# A minibinder against a class II aldolase/adducin family protein

This site on a class II aldolase/adducin family protein from Actinomycetota posed a mixed chemical problem: a binder had to cover small nonpolar side chains while accommodating the histidines and carboxylates beside them.

Target sequence: MADRAFDAADRAALTAGARAVAQHGLVVGSAGNLSVRRGERVLITPRGALCEAVDPDACVEIALADGAHDGHGRPSSESPLHRAIYAASGAGAIVHTHSHYATVLSTLVDELPPIHYAIHALGGTLRVARYETFGTDALAEAVTEAMEGRRGALMANHGAVVAGHDIEHAVHLAVTLEWLAGVYYDAIVAGTPAILDETDIEAVRERVGAR

Starting 94-residue minibinder: DDFDFDDLDGFDWDDFKEELEDFGKDFGEEIANALYSKAREIVRLLSDKYSDDELIEILAAFKFSIKLQAYMALDEGLDFDPEALYDAFLSAVQ

In silico complex, binder last:
Amino acid sequence: MADRAFDAADRAALTAGARAVAQHGLVVGSAGNLSVRRGERVLITPRGALCEAVDPDACVEIALADGAHDGHGRPSSESPLHRAIYAASGAGAIVHTHSHYATVLSTLVDELPPIHYAIHALGGTLRVARYETFGTDALAEAVTEAMEGRRGALMANHGAVVAGHDIEHAVHLAVTLEWLAGVYYDAIVAGTPAILDETDIEAVRERVGAR
Amino acid sequence: DDFDFDDLDGFDWDDFKEELEDFGKDFGEEIANALYSKAREIVRLLSDKYSDDELIEILAAFKFSIKLQAYMALDEGLDFDPEALYDAFLSAVQ
Repeated sequence: MADRAFDAADRAALTAGARAVAQHGLVVGSAGNLSVRRGERVLITPRGALCEAVDPDACVEIALADGAHDGHGRPSSESPLHRAIYAASGAGAIVHTHSHYATVLSTLVDELPPIHYAIHALGGTLRVARYETFGTDALAEAVTEAMEGRRGALMANHGAVVAGHDIEHAVHLAVTLEWLAGVYYDAIVAGTPAILDETDIEAVRERVGAR
Repeated sequence: DDFDFDDLDGFDWDDFKEELEDFGKDFGEEIANALYSKAREIVRLLSDKYSDDELIEILAAFKFSIKLQAYMALDEGLDFDPEALYDAFLSAVQ
């Protein structure tokens, strides 16, 4: 008889993801949070924790439907955002970052276009979700709208978010998003970059899928 | 046999194997079987040095490192060969 949805291995996987996010420089201080989903349950990083030092036992299991938990620990204040993305998609893991270049672009552009073919992993052009106050349903709504048909979005004046099959995939997507954002930022500062079109990205998808 | 050095309290080896089998659908079942065998070897080699909880964290780090490199390879349409990564990981944790 299982009393919990997530075991020690699940908790260790989530915190390995948190350390990787910190190692890649995708968060500042206690900003940023990660979660994984199993059915109607979500395991999320605790409020105020440093990603490089998250204790597996401090991660909080919450109900997907309403965010309820057993009162032990304090889930990330962005748990409504994570829950909304899970409710709108089949994602198994979510990574929210305050990564530098994604944040810079979130103040400057309406979208992150196909500056490099690697954007195929995120589903194509990423949108910038409109600014809303953190921790609110309004933010969650803005982000889920921006993420339609994609595995990520920028968040105006805030950061970025990605959704993957599992935590390893979501961290990979977060790293990719930040790299693309940096390439795009430097390209528009330096001049007028050549941007790939949907035909180019579709050809990449077919080449990768043919492997 | 009735002795199992790689038994690990609180760790669901069946779930771990199933995850690797699902992962192996993208890269081939031979790779998934090899990764499972390498995970069992990590426990056997390090059980005298680390607690069960520490071994679970080491296995999570191993799985994370392998899967991250695999997702990178998948997105480039490349084959994935984890042998060198395993050797480097084992050297780092011993």

The binder approached the site mainly through its third helix. All structures and binding outcomes here were computed, and none was measured. A script chose each design's mutations and applied them to the template, the best design up to that point.

## Helix 3 and its exit loop

The first design, D75L, replaced a helix 3 aspartate that hydrogen-bonded to target H172 and lay against H120, with which it shared a backbone hydrogen bond. The variant showed poorer predicted binding and was dropped. Leucine touched target A118, H120 and H172 but made neither bond, and binder Y71 lost its hydrogen bond to target D166. These histidines probably preferred a polar partner.

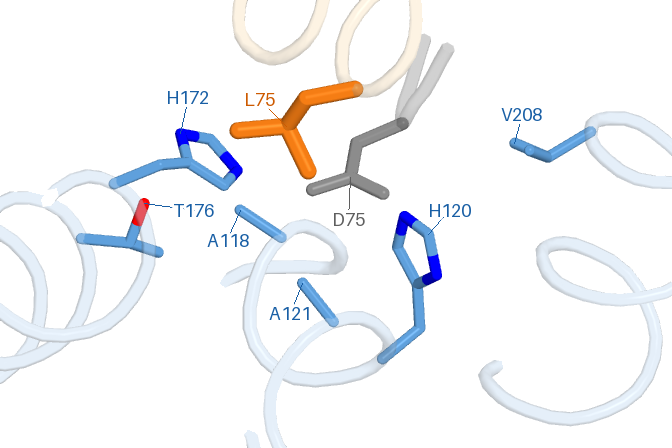
D75L near target H120 and H172, with the old side chain gray, the new one orange and target residues blue. Each close-up shows one of several predicted models, with close polar atoms joined by dashes; the discussion ignores those that don't recur across predictions.

F64Y/Y71R changed two helix 3 aromatics. F64 had covered target A16, G17, A20, E168 and V171, while Y71 had bonded to target D166 and rested on E168, H169 and H172. Predicted binding trailed the template's by a wide margin, and the pair was dropped. No reliable pose emerged, so contacts could not explain the loss. A buried hydroxyl or the missing ring could each have contributed.

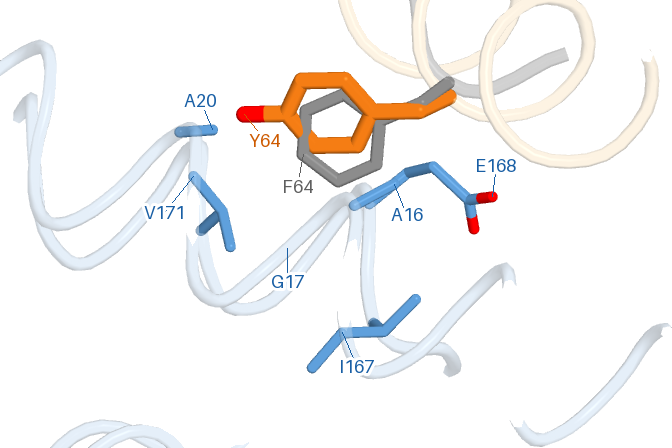
F64Y laid onto the template's pose, near target A16, G17, A20 and V171.

In M72Q/L78E, the helix 3 methionine had touched target H172, and the loop leucine had made a backbone hydrogen bond to target R211. The pair probably left the binder binding more tightly, by prediction, and became the template. Q72 still touched H172, E78 had no stable partner, and binder D75 gained contact with target A121. These small shifts did not explain the gain or single out either mutation.

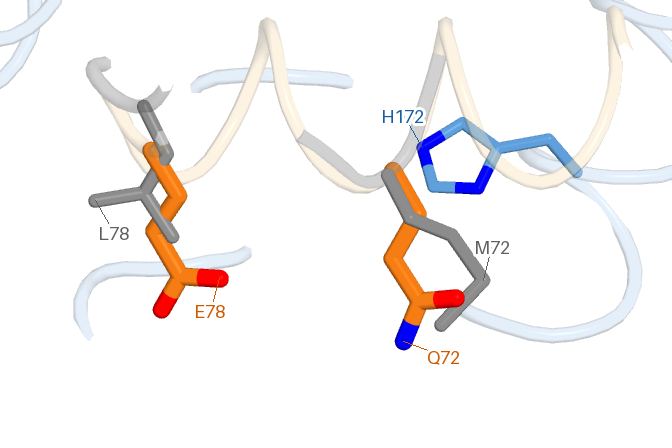
M72Q/L78E, shown with target H172.

E76F altered the end of helix 3, where glutamate now only grazed target V208. Swapping it in was predicted to make a stronger binder, and it was carried forward. The ring lay against target H116, A118 and W179, with a backbone hydrogen bond to Y117. Binder L74 also reached target V208. Phenylalanine likely covered a nonpolar patch that glutamate had left unused.

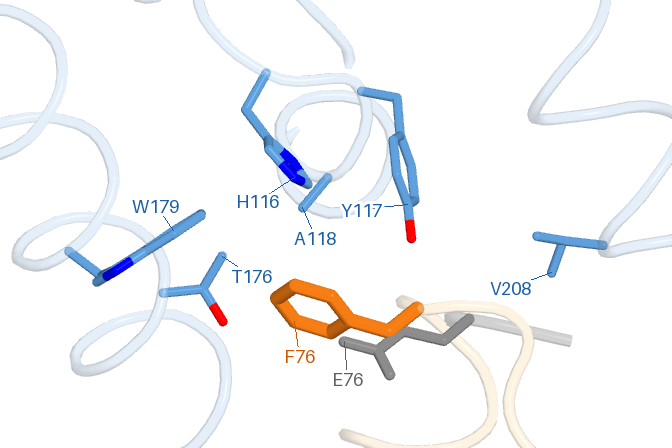
E76F near target H116, Y117, A118 and W179.

E29S/D75L combined a helix 2 position lacking steady target contact with the aspartate bonded to target H120 and H172. The variant showed poorer computed binding and was set aside. S29 found no partner, and leucine again gave up the hydrogen bonds. Given its earlier result alone, D75L was the likelier cause.

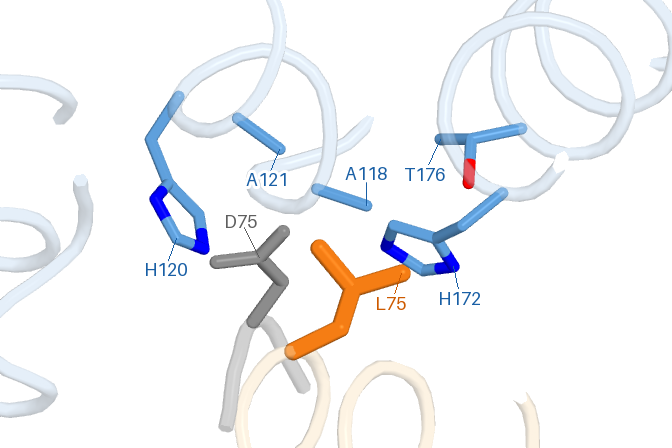
D75L near target A118, H120 and H172.

## Along the face of helix 3

L68P/F76M replaced a leucine resting on target V171 and H172, together with the ring beside target W179. Predicted binding resembled that of the template, which was retained. P68 touched target E168 and M76 touched Y117, while binder K63 gained a salt bridge to target E168. Lost packing and a proline within a helix would usually be costly. The new bridge may have compensated, but the contacts gave no clear answer.

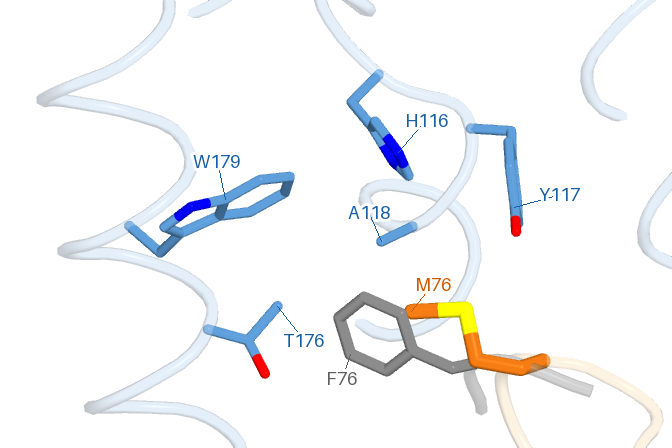
F76M near target Y117, A118 and W179.

F64W enlarged the ring lying over target A16, G17 and A20. In the model, it probably left the binder binding far less tightly, and it was discarded. Tryptophan touched the same residues, but binder F11 and I56 lost their respective contacts with target A9 and A8. The bulkier ring may have levered that end of the interface apart.

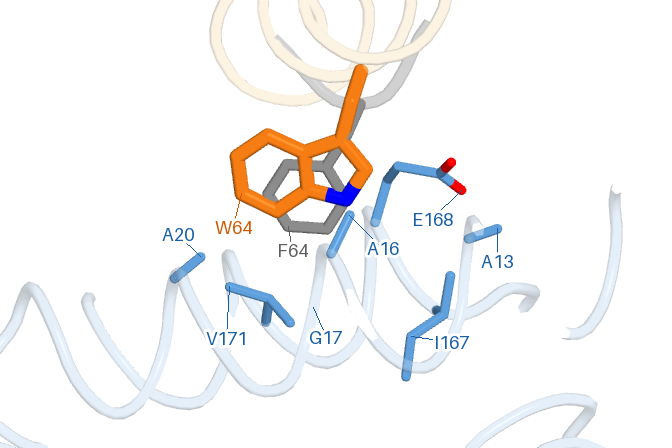
F64W near target A16, G17, A20 and V171.

K63F/G77A changed a helix 3 lysine that brushed target A13 and E168, and a loop glycine with no steady contact. Swapping in the pair was predicted to give a weaker binder, so the template stayed. F63 only grazed target E168, and A77 only grazed R211. Binder E19 gained a salt bridge to target R38, while binder Q72 left target H172. Losing either a positive charge near E168 or glycine's flexibility could have mattered.

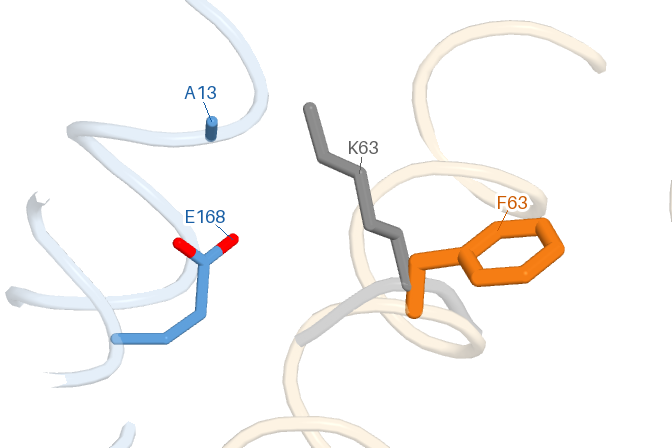
K63F beside target A13 and E168.

L68F changed the leucine on target V171 and H172. The variant showed better predicted binding and became the template. Phenylalanine kept both contacts and extended to target V175, probably covering more nonpolar surface along that helix.

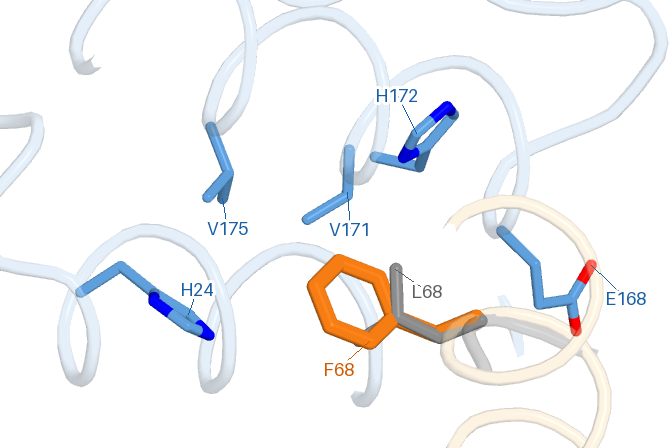
L68F near target V171, H172 and V175.

## The exit loop and the acidic patch

E78A shortened a loop residue that, in this template, made a backbone hydrogen bond to target R211. Modelled binding resembled that of the template, and the mutation was not kept. The bond persisted, evidently without needing the carboxylate.

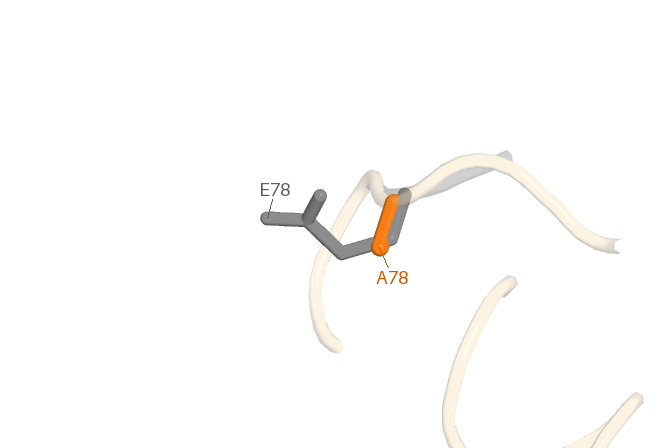
E78A, with no target residue close enough to draw.

K67R/A73E altered two helix 3 residues: a lysine salt-bridged to target D166 and E168, and an alanine just reaching target R211. By prediction, the pair probably left the binder binding less tightly, and it was dropped. Arginine kept both bridges, E73 had no lasting contact, and binder E78 lost its bond to R211. The contacts did not establish which mutation was responsible.

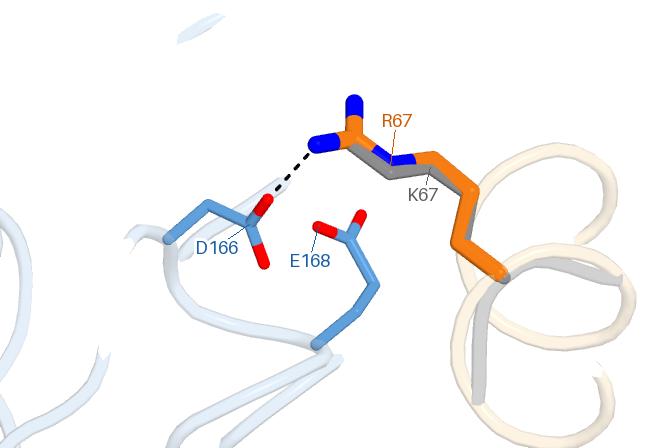
K67R beside target D166 and E168.

K67H changed the same bridging lysine alone. Swapping in histidine was expected to make a weaker binder, and lysine stayed. H67 still touched target E168 but formed neither salt bridge, although binder K63 picked one up with E168. A shorter, mostly neutral side chain likely suited this acidic patch poorly.

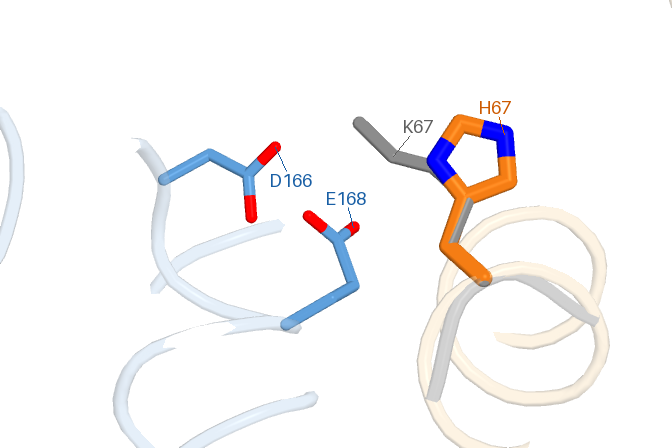
K67H beside target D166 and E168.

E78L restored the original loop residue at the backbone link to target R211. The variant showed essentially unchanged predicted binding and was not adopted. The link remained, and binder Q72 gained a hydrogen bond to target H172. This reversion suggested that M72Q had mattered more in the earlier pair, although the template had since changed.

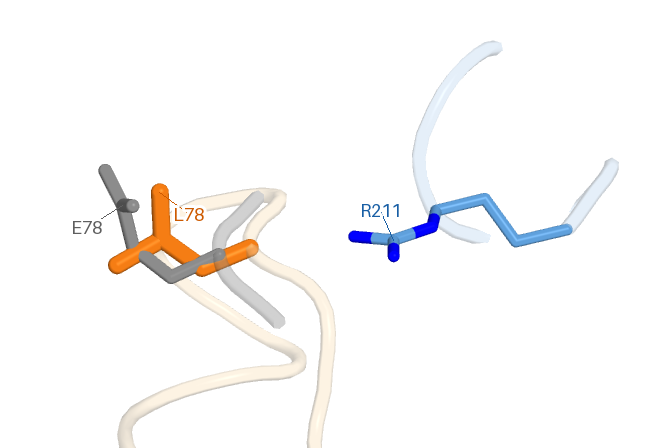
E78L beside target R211.

A61L/Y71Q replaced a helix 3 alanine that skimmed target A16 and the tyrosine bonded to target D166. Computed binding fell far behind that of the template, which was kept. L61 settled against target A16, while Q71 retained target H169 and H172 but lost D166 and E168. Loss of the ring and its hydroxyl was a plausible cause, though crowding by leucine could not be excluded.

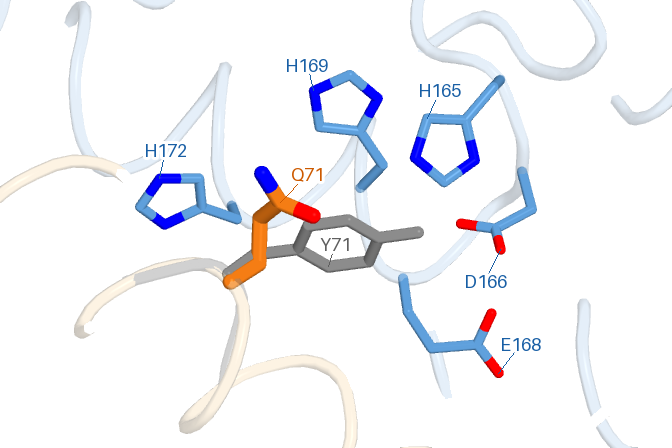
Y71Q near target D166, E168, H169 and H172.

E78N put an amide at the loop position linked to target R211. In the model, it probably left the binder binding about as tightly, and glutamate stayed. Asparagine only brushed R211, suggesting that the backbone bond was dispensable.

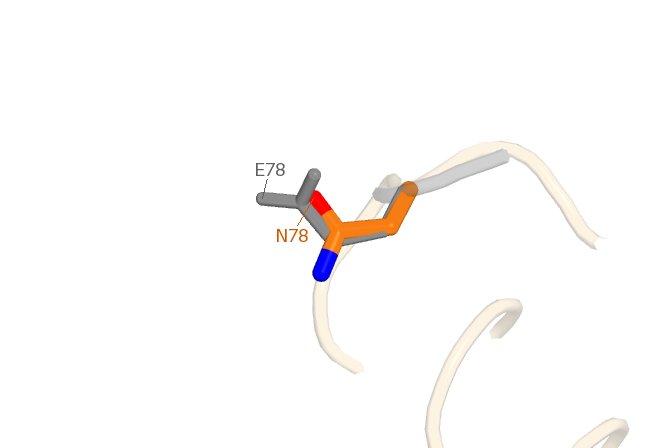
E78N, with no target residue near enough to show.

## The aromatic contacts and helix 2

Y71F/F76A removed the hydroxyl bonded to target D166 and the ring that now covered target H116, A118, T176 and W179. Swapping in both was predicted to leave a weaker binder, and neither was kept. F71 held target E168, H169 and H172 but lost D166, and A76 scarcely reached target Y117. Either the missing bond or the uncovered patch could have accounted for the decline.

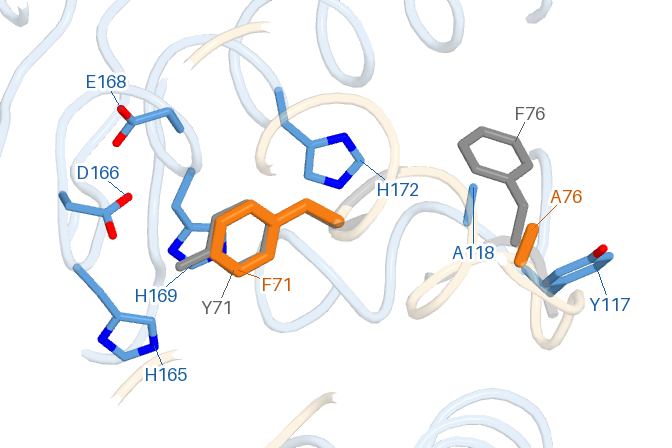
Y71F/F76A near target Y117, A118, D166 and H172.

A32G changed a helix 2 residue with no steady target contact. The variant showed about the same predicted binding and was not carried forward. Glycine made no stable contact either, consistent with a position outside the interface.

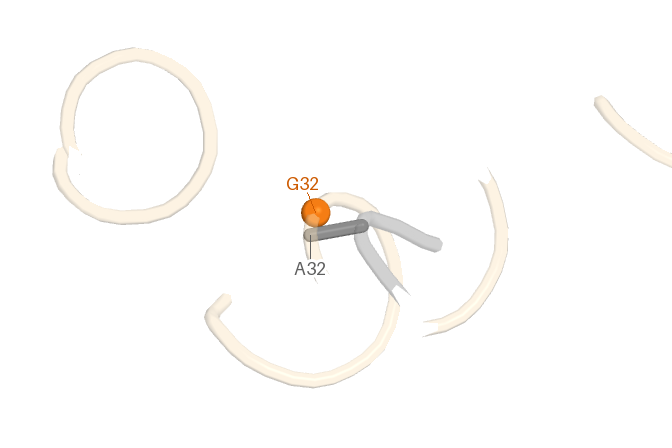
A32G, with no target residue within drawing range.

F76Y/E78D modified the ring beside target W179 and the loop residue linked to target R211. Predicted binding resembled that of the template, which remained in place. Tyrosine kept the backbone bond to target Y117, lay against A118, H172 and W179, and hydrogen-bonded to T176. D78 had no steady partner. The patch apparently accommodated a hydroxyl, with no net gain for the pair.

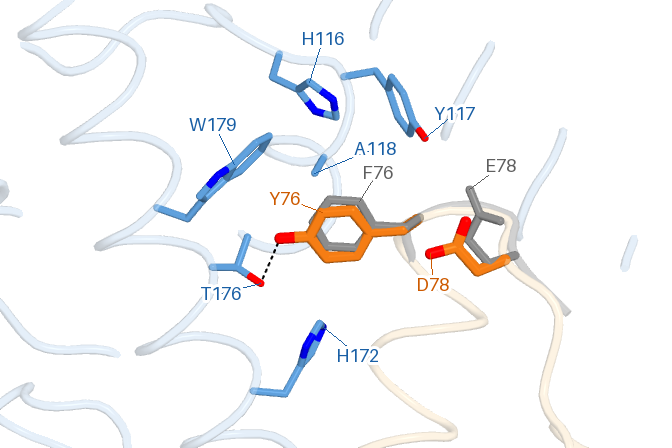
F76Y/E78D near target Y117, H172, T176 and W179.

## The whole interface

The best design carried L68F/M72Q/E76F/L78E. It was predicted to bind far better than the starting design, with a confidently modelled interface.

Final sequence: DDFDFDDLDGFDWDDFKEELEDFGKDFGEEIANALYSKAREIVRLLSDKYSDDELIEILAAFKFSIKFQAYQALDFGEDFDPEALYDAFLSAVQ

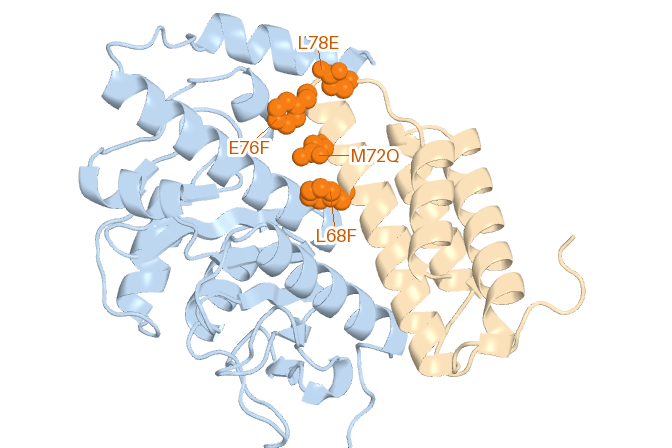
The final complex, with the target pale blue, the binder pale orange and side chains that differ from the start as orange spheres.

The predictions favored a helix 3 face that combined aromatic packing with specific polar partners. Phenylalanine suited binder position 64 over target A16, G17 and A20, position 68 along target V171 and V175, and position 76 beside target W179, where tyrosine also appeared acceptable. The favored polar residues were binder K67 for target D166 and E168, binder Y71 for target D166, and binder D75 for target H120 and H172. Glutamine at binder position 72 had less direct support, and position 78 tolerated varied side chains.

The predictions argued against tryptophan at 64, histidine at 67 and leucine at 75. They also disfavored every design that replaced Y71, although each of those carried a second mutation.